Target, a cyclic nucleotide-binding domain-containing protein from unclassified Candidatus Melainabacteria: MDYYNRLDPEELAQIPFFYDIEERDLKALSEIIRIRTVVKNKYIFKEGDSSSEMYIILEGTVNILKKNKKENEELLAQIKSPQVFGEIALISRGRRSASAYAVTDLILAELSCYKFEQLIDINPRAAINVVKKIASTLSSRLRQINSAYVDIVHP

Starting design, a 78-residue minibinder: MLTEEERKARRRARQRKFRNRIRKRLGLAPKDNDADYDDSFELYKRQAAKRIEAVYETGSDDAVESLHNFISVVVFGQ

The two are predicted to dock like this:
């Protein structure tokens, strides 16, 4: 039995964020990624908190919320497995731009910014692969926004 | 030759098995549904479209703020 909340390399390979990453790099990532559970109706983090982790949803539903100028929390996105969130923390230290709220009980894969900084020194190829996946994620989101704009402007 | 629906179903079955393996390790009962799984790659397009349309239809300050906040969160992350 695995007494650690770890994901082995074969399990990591099942997560779309880690598709096409070589086994030896997955081994390095498996040393720093941990399973975390969150009870429903709890915040994972709140807008303004210091950023310290990236998350991958293994199971459950998360609301991404941001205060508007009227001080009401607006639902910006509802995301489910296998989506990632909080990922910018790995490439830009700062504060959370939105809150993440557990709509259901969650099972998350958690990647600490502190451990990732250590990974950069120990296994830079594994670290650059994660950075490439974050970039691909952000690029895909930008393409989706641009496509929505074009569809509306040029129907 | 597999259709798109058949490929999607096989992917979802693999993912359900993976999630239930993790659930078992955590001492949780298995689940037989995919209610909390969404492998759509159009999520942000749909949510952006709603907000862009709201700006065009109303021009309201609330619609503009909502679009701005949505983009800021997607681009800069959470």
């Amino acid at each position: 039995m695995d007494y650690y909340n770890r994901l082995d390399p074969e399990e990591l390979a099942q997560i779309p964020f880690f598709y096409d990453i070589e086994e030896r790099d997955l081994k390095a990532l498996s040393e720093i990624i941990r399973i975390r559970t969150v009870v429903k109706n709890k915040y994972i983090f709140k807008e303004g908190d210091s950023s310290s982790e990236m998350y991958i949803i293994l199971e459950g539903t998360v609301n991404i919320l941001k205060k508007n100028k009227k001080e009401n929390e607006e639902l910006l996105a509802q995301i489910k497995s296998p989506q990632v969130f909080g990922e910018i923390a790995l490439i830009s230290r700062g504060r959370r731009s939105a809150s993440a709220y557990a709509v259901t009980d969650l099972i998350l894969a958690e990647l600490s910014c502190y451990k990732f900084e250590q990974l950069i020194d120990i296994n830079p190829r594994a670290a650059i692969n994660v950075v490439k996946k974050i970039a691909s994620t952000l690029s895909s989101r930008l393409r989706q926004i641009n496509s929505a704009y074009v569809d509306i402007v040029h129907p | 030759m597999l259709t798109e629906e058949e490929r999607k179903a096989r992917r979802r079955a693999r993912q359900r098995k993976f999630r239930n393996r993790i659930r078992k390790r955590l001492g949780l009962a298995p689940k037989d549904n995919d209610a909390d799984y969404d492998d759509s790659f159009e999520l942000y397009k749909r949510q952006a479209a709603k907000r862009i349309e709201a700006v065009y239809e109303t021009g309201s300050d609330d619609a503009v703020e909502s679009l701005h906040n949505f983009i800021s969160v997607v681009v800069f992350g959470q």

The site is broad. The binder's first helix lies against target Ile15 and Ile35 and offers arginines to Glu11 and Glu59. An acidic binder loop then follows target Lys80 to Pro82. The second helix rests on the target helix spanning Arg141 to Ile152, while the third covers target Lys66 and Leu76 and leads the binder's tail toward target Phe45 and Gly86. All structures and binding outcomes here are computed, and none has been measured.

The first step makes L43Q and Y44F in the second helix. Binder Leu43 only grazes the target, while Tyr44 lies against target Arg141 and Gln144. The variant shows improved predicted binding and becomes the baseline. Gln43 hydrogen-bonds to the backbone of target Gln78, and Phe44 meets target Ile79, Gln83 and Arg141. A polar group may suit the lightly contacted position 43 better than leucine, though either mutation could be responsible.

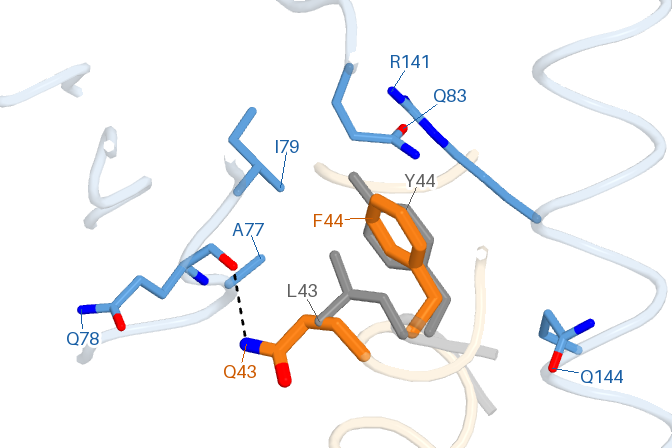
L43Q and Y44F, with old side chains gray, new ones orange, and target residues including Gln78, Ile79 and Arg141 blue. These views use one predicted model apiece and draw its polar contacts as dashes; the text goes by what most predictions agree on, which may be fewer bonds.

Next come D38Y and E65Q. Binder Asp38, in the loop, rests against target Lys80, and Glu65, in the third helix, hydrogen-bonds to the backbone of target Lys69. Should both be made, recognition is predicted to deteriorate sharply. Tyr38 keeps the aspartate's contacts, but Gln65 nearly lets go and neighbouring loop hydrogen bonds disappear. Removing acids beside target lysines is a plausible cause.

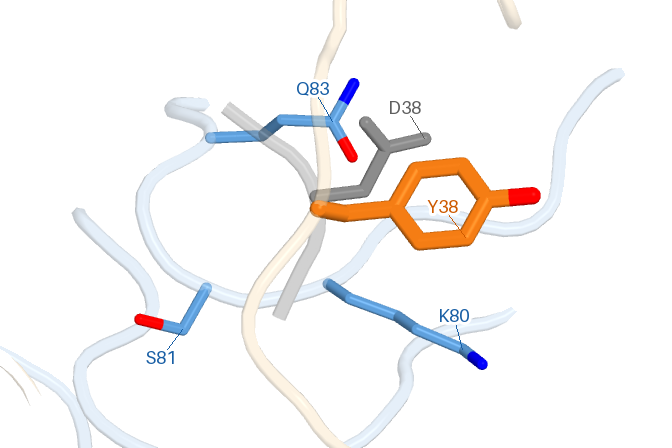
D38Y beside target Lys80, Ser81 and Gln83.

D36S changes a loop residue hydrogen-bonded to target Thr61, and F76M a third-helix residue that skims target Ile88. I'd call the pair a predicted loser for binding. Ser36 bonds to the backbone of target Gly60 instead, Met76 stays peripheral, and binder Asp38 slips off target Lys80, suggesting a less well seated loop.

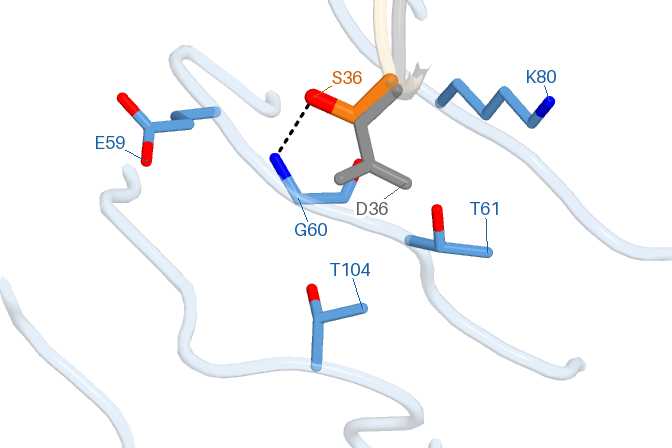
D36S near target Gly60, Thr61 and Lys80.

I52V shortens a second-helix side chain lying on target Ala148, Tyr149 and Ile152, while E65F replaces the glutamate against target Asn68 and Lys69. Modelled affinity is seemingly lower than the baseline's. Val52 no longer reaches Ala148, and Phe65 keeps its packing but cannot make the hydrogen bond to Lys69. Either loss could account for the decline.

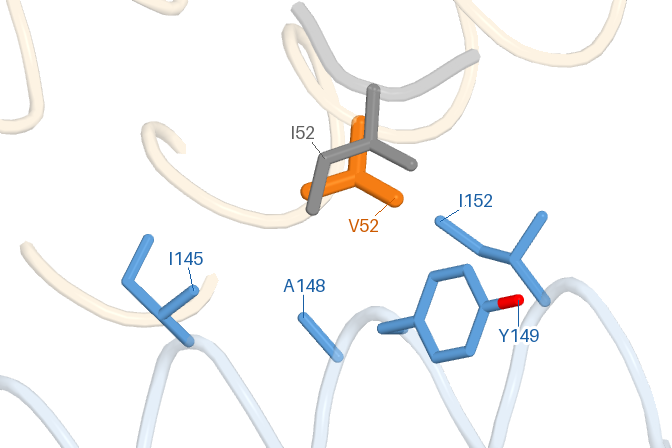
I52V facing target Ala148, Tyr149 and Ile152.

Q43R replaces the glutamine bonded to the backbone of target Gln78. It comes with Q78N at the binder's own last residue, which hovers near target Ile64 and Phe85. The variant shows essentially unchanged predicted binding and is not kept. Arg43 gives up its bond and approaches the like charge of target Lys80, while Asn78 gains hydrogen bonds around target Ser92 and Ser97. The effects may cancel, or both may be small.

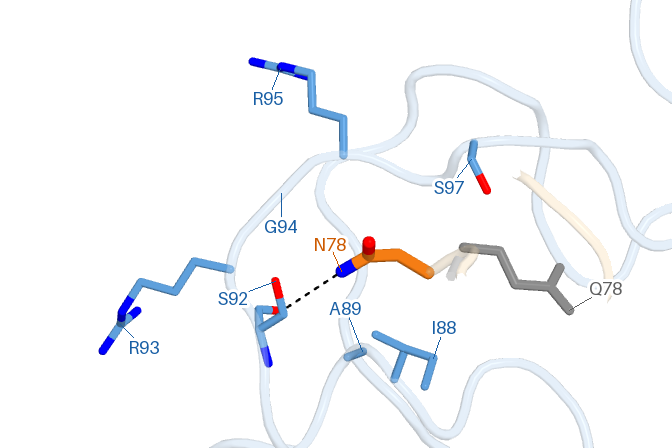
Q78N near target Ile88, Ser92 and Ser97.

A35E alters a loop residue whose backbone bonds to target Lys80, and N69E a third-helix residue touching target Lys66 and Leu76. With both made, recognition is expected to deteriorate. Glu35 preserves the backbone bond, but Glu69 leaves Leu76, and binder Asp62 loses its salt bridge to target Lys70. Another acid may unsettle this already acidic helix face.

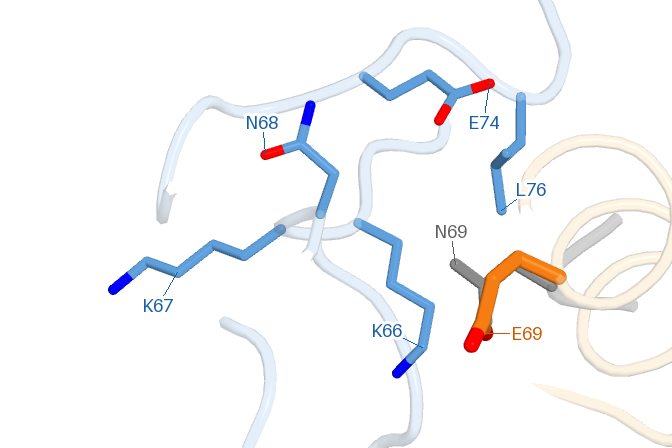
N69E among target Lys66, Glu74 and Leu76.

The next step pairs D36E with I71V. Binder Asp36 contacts target Gly60, Thr61 and Ser81, while Ile71, in the third helix, just brushes target Ile145. I'd call this neutral for predicted binding, and the baseline stays. Glu36 retains only the backbone pairing with Ser81, and Val71 has no lasting contact. The Thr61 bond therefore looks dispensable, and the contrast with serine hints that charge matters more here.

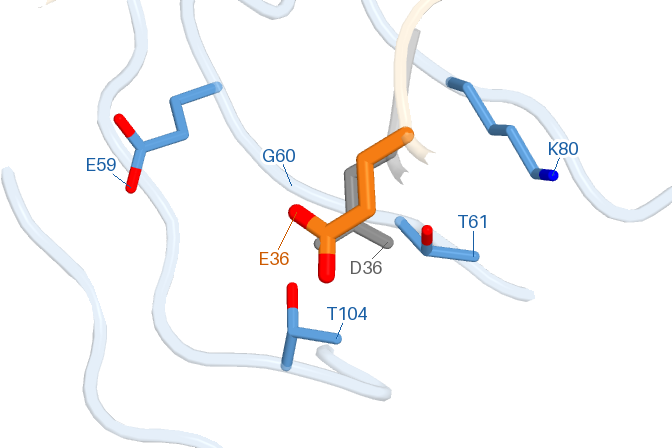
D36E near target Gly60, Thr61 and Lys80.

Q15K changes a first-helix residue hydrogen-bonded to target Gln14 and Tyr19, and E42F a second-helix residue at the fringe of target Gln144. Computed affinity appears lower than the baseline's. Lys15 keeps those bonds and Phe42 remains marginal, so their own contacts explain little. The cost may be indirect, since binder Phe41 comes away from target Ser140 and Arg141.

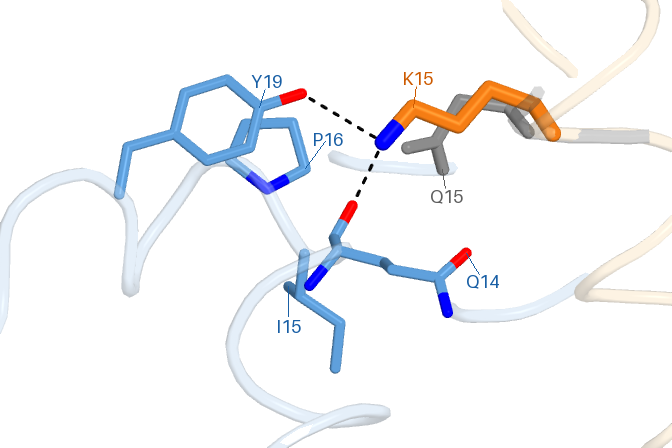
Q15K beside target Gln14, Pro16 and Tyr19.

R23E reverses a first-helix charge that is paired with target Glu59, and V74I enlarges a third-helix residue whose backbone bonds to target Arg141. The variant shows greatly reduced predicted binding. Ile74 adds contact with target Ala77, but Glu23 now sets acid against acid, and the first helix loses contacts with target Gln14, Tyr19 and Ile35. Repulsion is the likeliest explanation, though it is not tested alone.

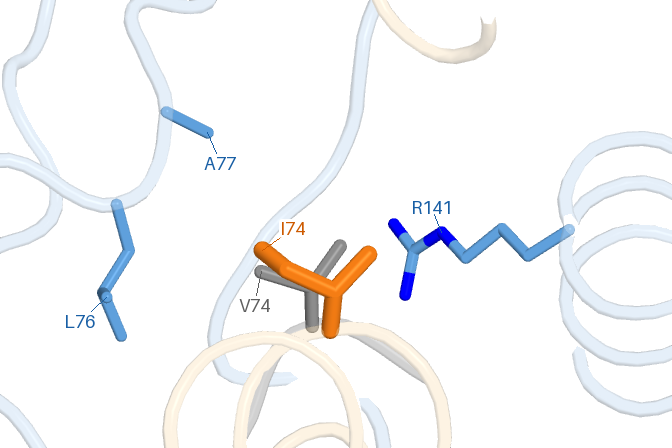
V74I near target Leu76, Ala77 and Arg141.

D38K and E53Q follow. Binder Asp38 lies against target Lys80 and pairs backbones with target Ser81, while Glu53, in the second helix, touches target Ile152. Should these be made, predicted recognition falls steeply. Gln53 holds its contact, but Lys38 almost disengages, and the loop loses its hold on target Gly60 and Thr61. A positive charge beside Lys80 may push the loop away.

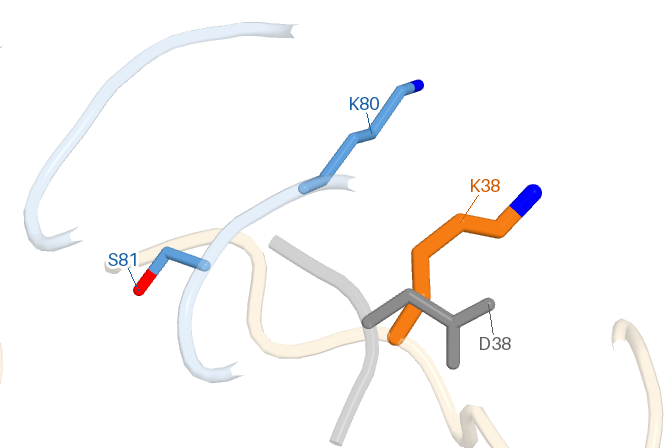
D38K beside target Lys80 and Ser81.

D39E lengthens a loop residue resting on target Pro82, and F44Y restores the hydroxyl to the ring against target Ile79, Gln83 and Arg141. I'd rate the pair neutral in predicted binding, and it is not carried forward. Glu39 adds a backbone bond to Gln83, while Tyr44 keeps only Arg141. Either ring seems acceptable, which tentatively points to L43Q for the first step's gain.

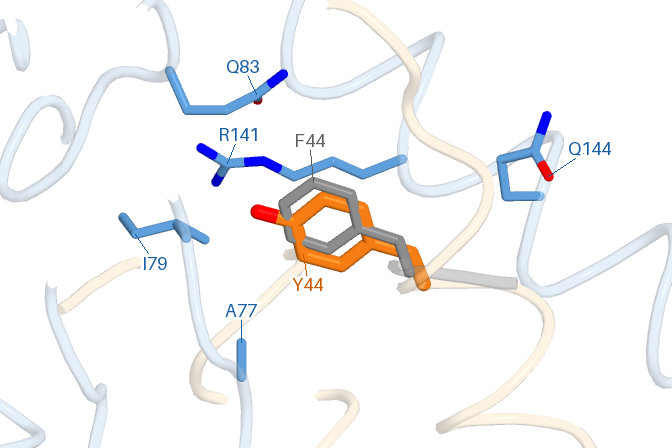
F44Y among target Ile79, Gln83 and Arg141.

R23A removes the arginine paired with target Glu59, and E65D shortens the acid reaching target Asn68 and Lys69. Seemingly, predicted affinity drops below the baseline's. Ala23 makes almost no contact, although binder Arg19 picks up a bridge to Glu59. Asp65 touches Lys69 without hydrogen-bonding to it, so reach may matter at position 65 as well as charge.

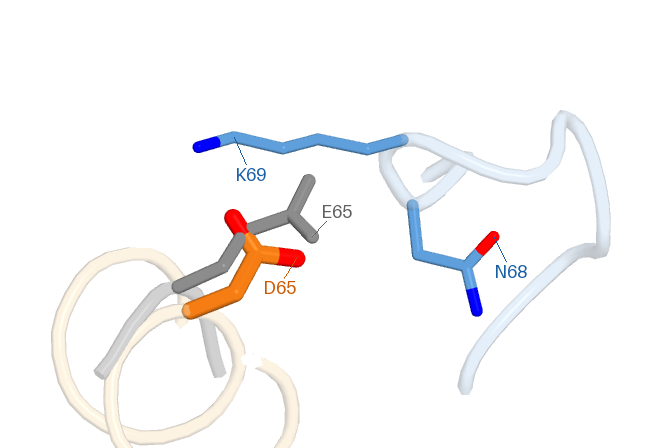
E65D beside target Asn68 and Lys69.

Y37F and F41D both change loop aromatics, the former lying on target Ser81 and Pro82, the latter on target Ser140, Arg141 and Gln144. The variant shows about the same computed binding, and the baseline stands. Phe37 packs as the tyrosine does. Asp41 forfeits the ring's packing, but new bonds from the binder backbone to Gln144 may compensate.

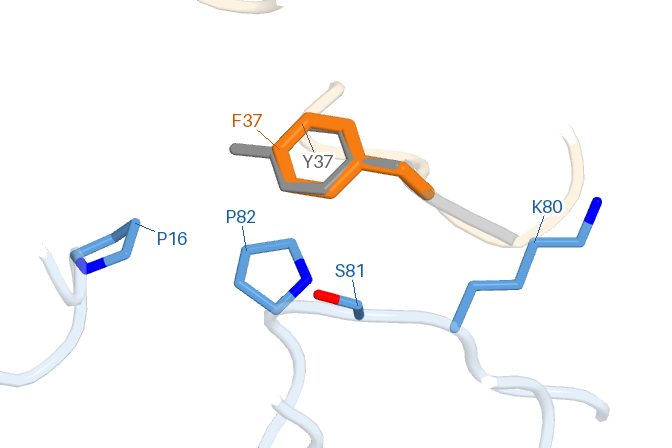
Y37F near target Pro16, Ser81 and Pro82.

D38S removes the acid beside target Lys80, and D62E lengthens the third-helix partner of target Lys70. If both are made, recognition is expected to worsen greatly. Glu62 keeps the salt bridge and Ser38 the backbone pairing with target Ser81, but the packing against Lys80 goes. Tyrosine, lysine and serine at position 38 all accompany large losses, suggesting that aspartate helps seat the loop, although each comes with a second mutation.

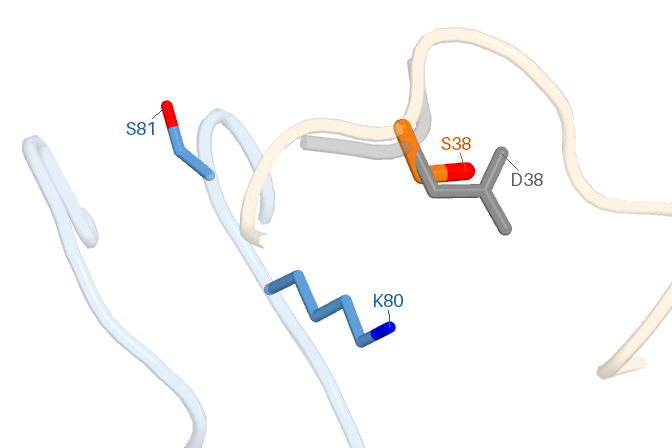
D38S beside target Lys80 and Ser81.

E4P changes a first-helix residue with no stable target contact, and Q43N shortens the amide bonded to the backbone of target Gln78. I'd call this a predicted draw, and neither is kept. Pro4 stays off the interface and Asn43 makes the same bond, so position 43 seems to tolerate polar side chains of different lengths.

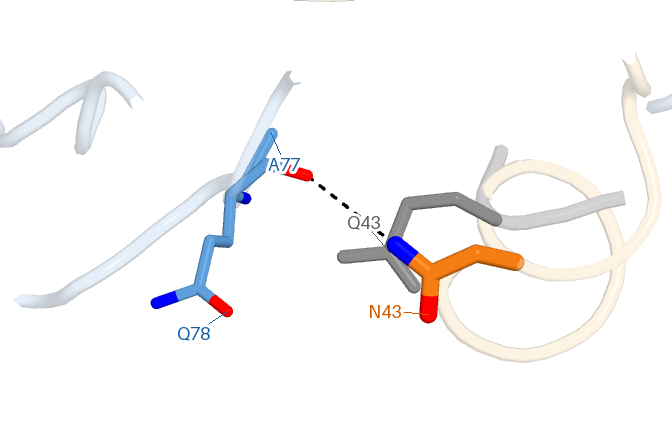
Q43N beside target Ala77 and Gln78.

Q15W and Q78M replace glutamines at opposite ends of the binder. Gln15 bonds to target Gln14 and Tyr19, while binder Gln78 sits loosely by target Ile64 and Phe85. Modelled affinity is seemingly higher, and this variant becomes the baseline. Trp15 spreads across target Ile15, Pro16, Leu58 and Pro82 and hydrogen-bonds to target Ser81. Met78 settles against Ile64 and Phe85. Both probably bury nonpolar surface that glutamine covers poorly, but this step cannot divide the credit.

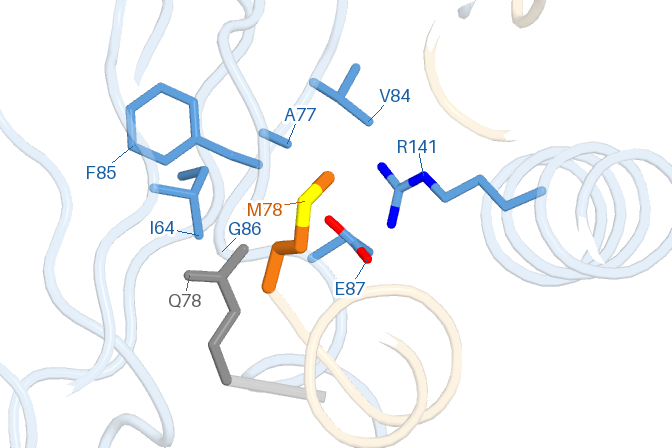
Q78M among target Ile64, Val84 and Phe85.

E42Q and N69F are made on that new baseline, where binder Glu42 grazes target Gln144 and Asn69 leans on target Lys66. The variant shows reduced predicted binding. Gln42 remains peripheral, while Phe69 reaches target Asn68 and binder Glu65 loses its contact there. The ring may be crowding out a useful neighbour.

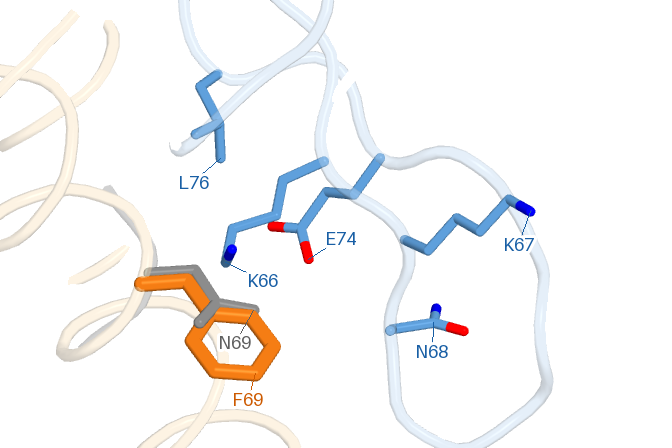
N69F among target Lys66, Asn68 and Leu76.

D39E returns at the loop contact with target Pro82, now with M78Q, which replaces the methionine against target Ile64 and Phe85. Should both be made, modelled recognition weakens. Glu39 scarcely reaches Pro82. Binder Gln78 touches target Phe45 and Ile64 and bonds to the backbone of target Gly86, but leaves Phe85. Since D39E belongs to an earlier neutral pair, the lost methionine is the stronger suspect.

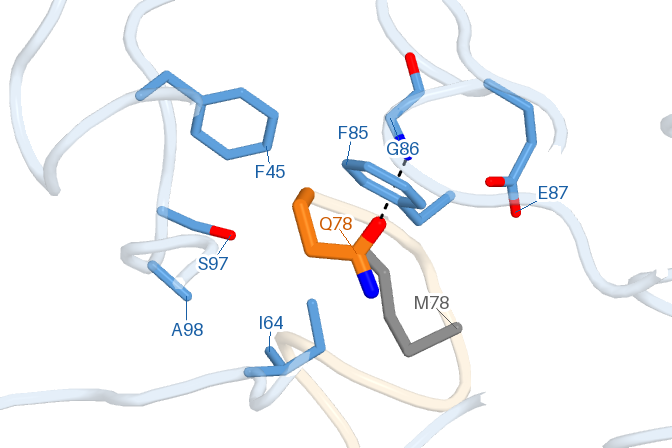
M78Q among target Phe45, Ile64, Phe85 and Gly86.

R19K and R23F alter first-helix arginines that both form salt bridges with target Glu59. I'd judge the pair a loser for predicted binding. Lys19 preserves its bridge, whereas Phe23 only lies against target Glu59 and Ile107, and binder Leu26 leaves target Ile35. Packing apparently cannot replace the charge pair, consistent with the glutamate and alanine variants at position 23.

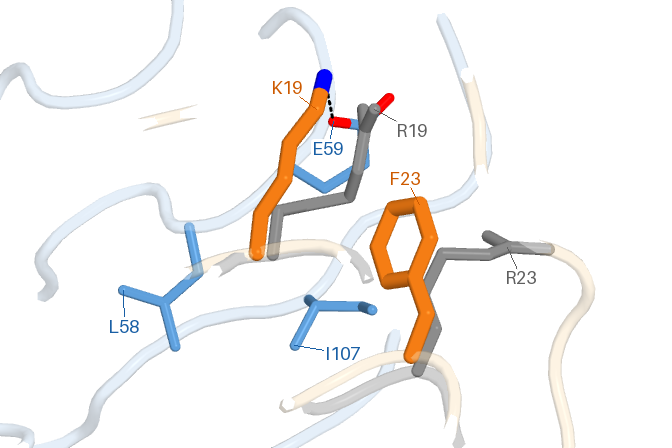
R19K and R23F near target Leu58, Glu59 and Ile107.

The best design overall, with a confidently predicted interface, carries Q15W, L43Q, Y44F and Q78M: MLTEEERKARRRARWRKFRNRIRKRLGLAPKDNDADYDDSFEQFKRQAAKRIEAVYETGSDDAVESLHNFISVVVFGM

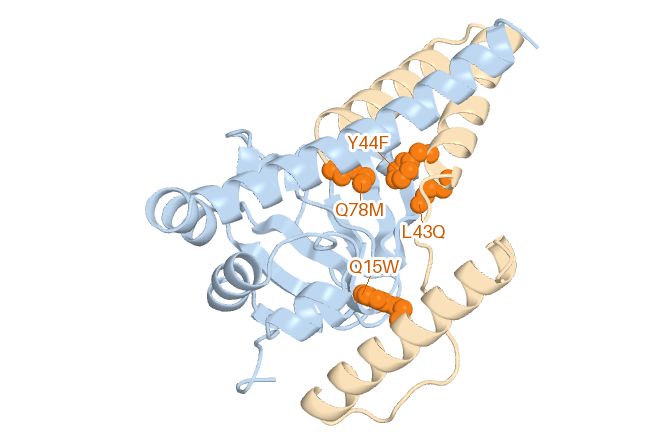
The whole final complex, with the target pale blue, the binder pale orange and side chains that differ from the start as orange spheres.

The predictions favor a binder that combines nonpolar anchors with matched charges. The anchors are a tryptophan at binder position 15, covering the target patch around Pro16 and Leu58, and a methionine at 78, against target Ile64 and Phe85. For charge, they favor Arg23 opposite target Glu59, Asp38 beside target Lys80, and probably an acid at 36. Along the second and third helices, they prefer a polar residue at 43, an aromatic ring at 44 against target Arg141, the full bulk of Ile52, a glutamate at 65 that reaches the backbone of target Lys69, and a compact, neutral Asn69.

Because mutations come in pairs, these individual preferences are inferences. Binder positions 4, 37, 41 and 71 appear to leave room for change. The largest predicted losses accompany replacing Asp38 or putting an acid at 23, so those are the first things to avoid, followed by neutralizing Arg23, replacing Glu65, or adding a ring or a negative charge at 69.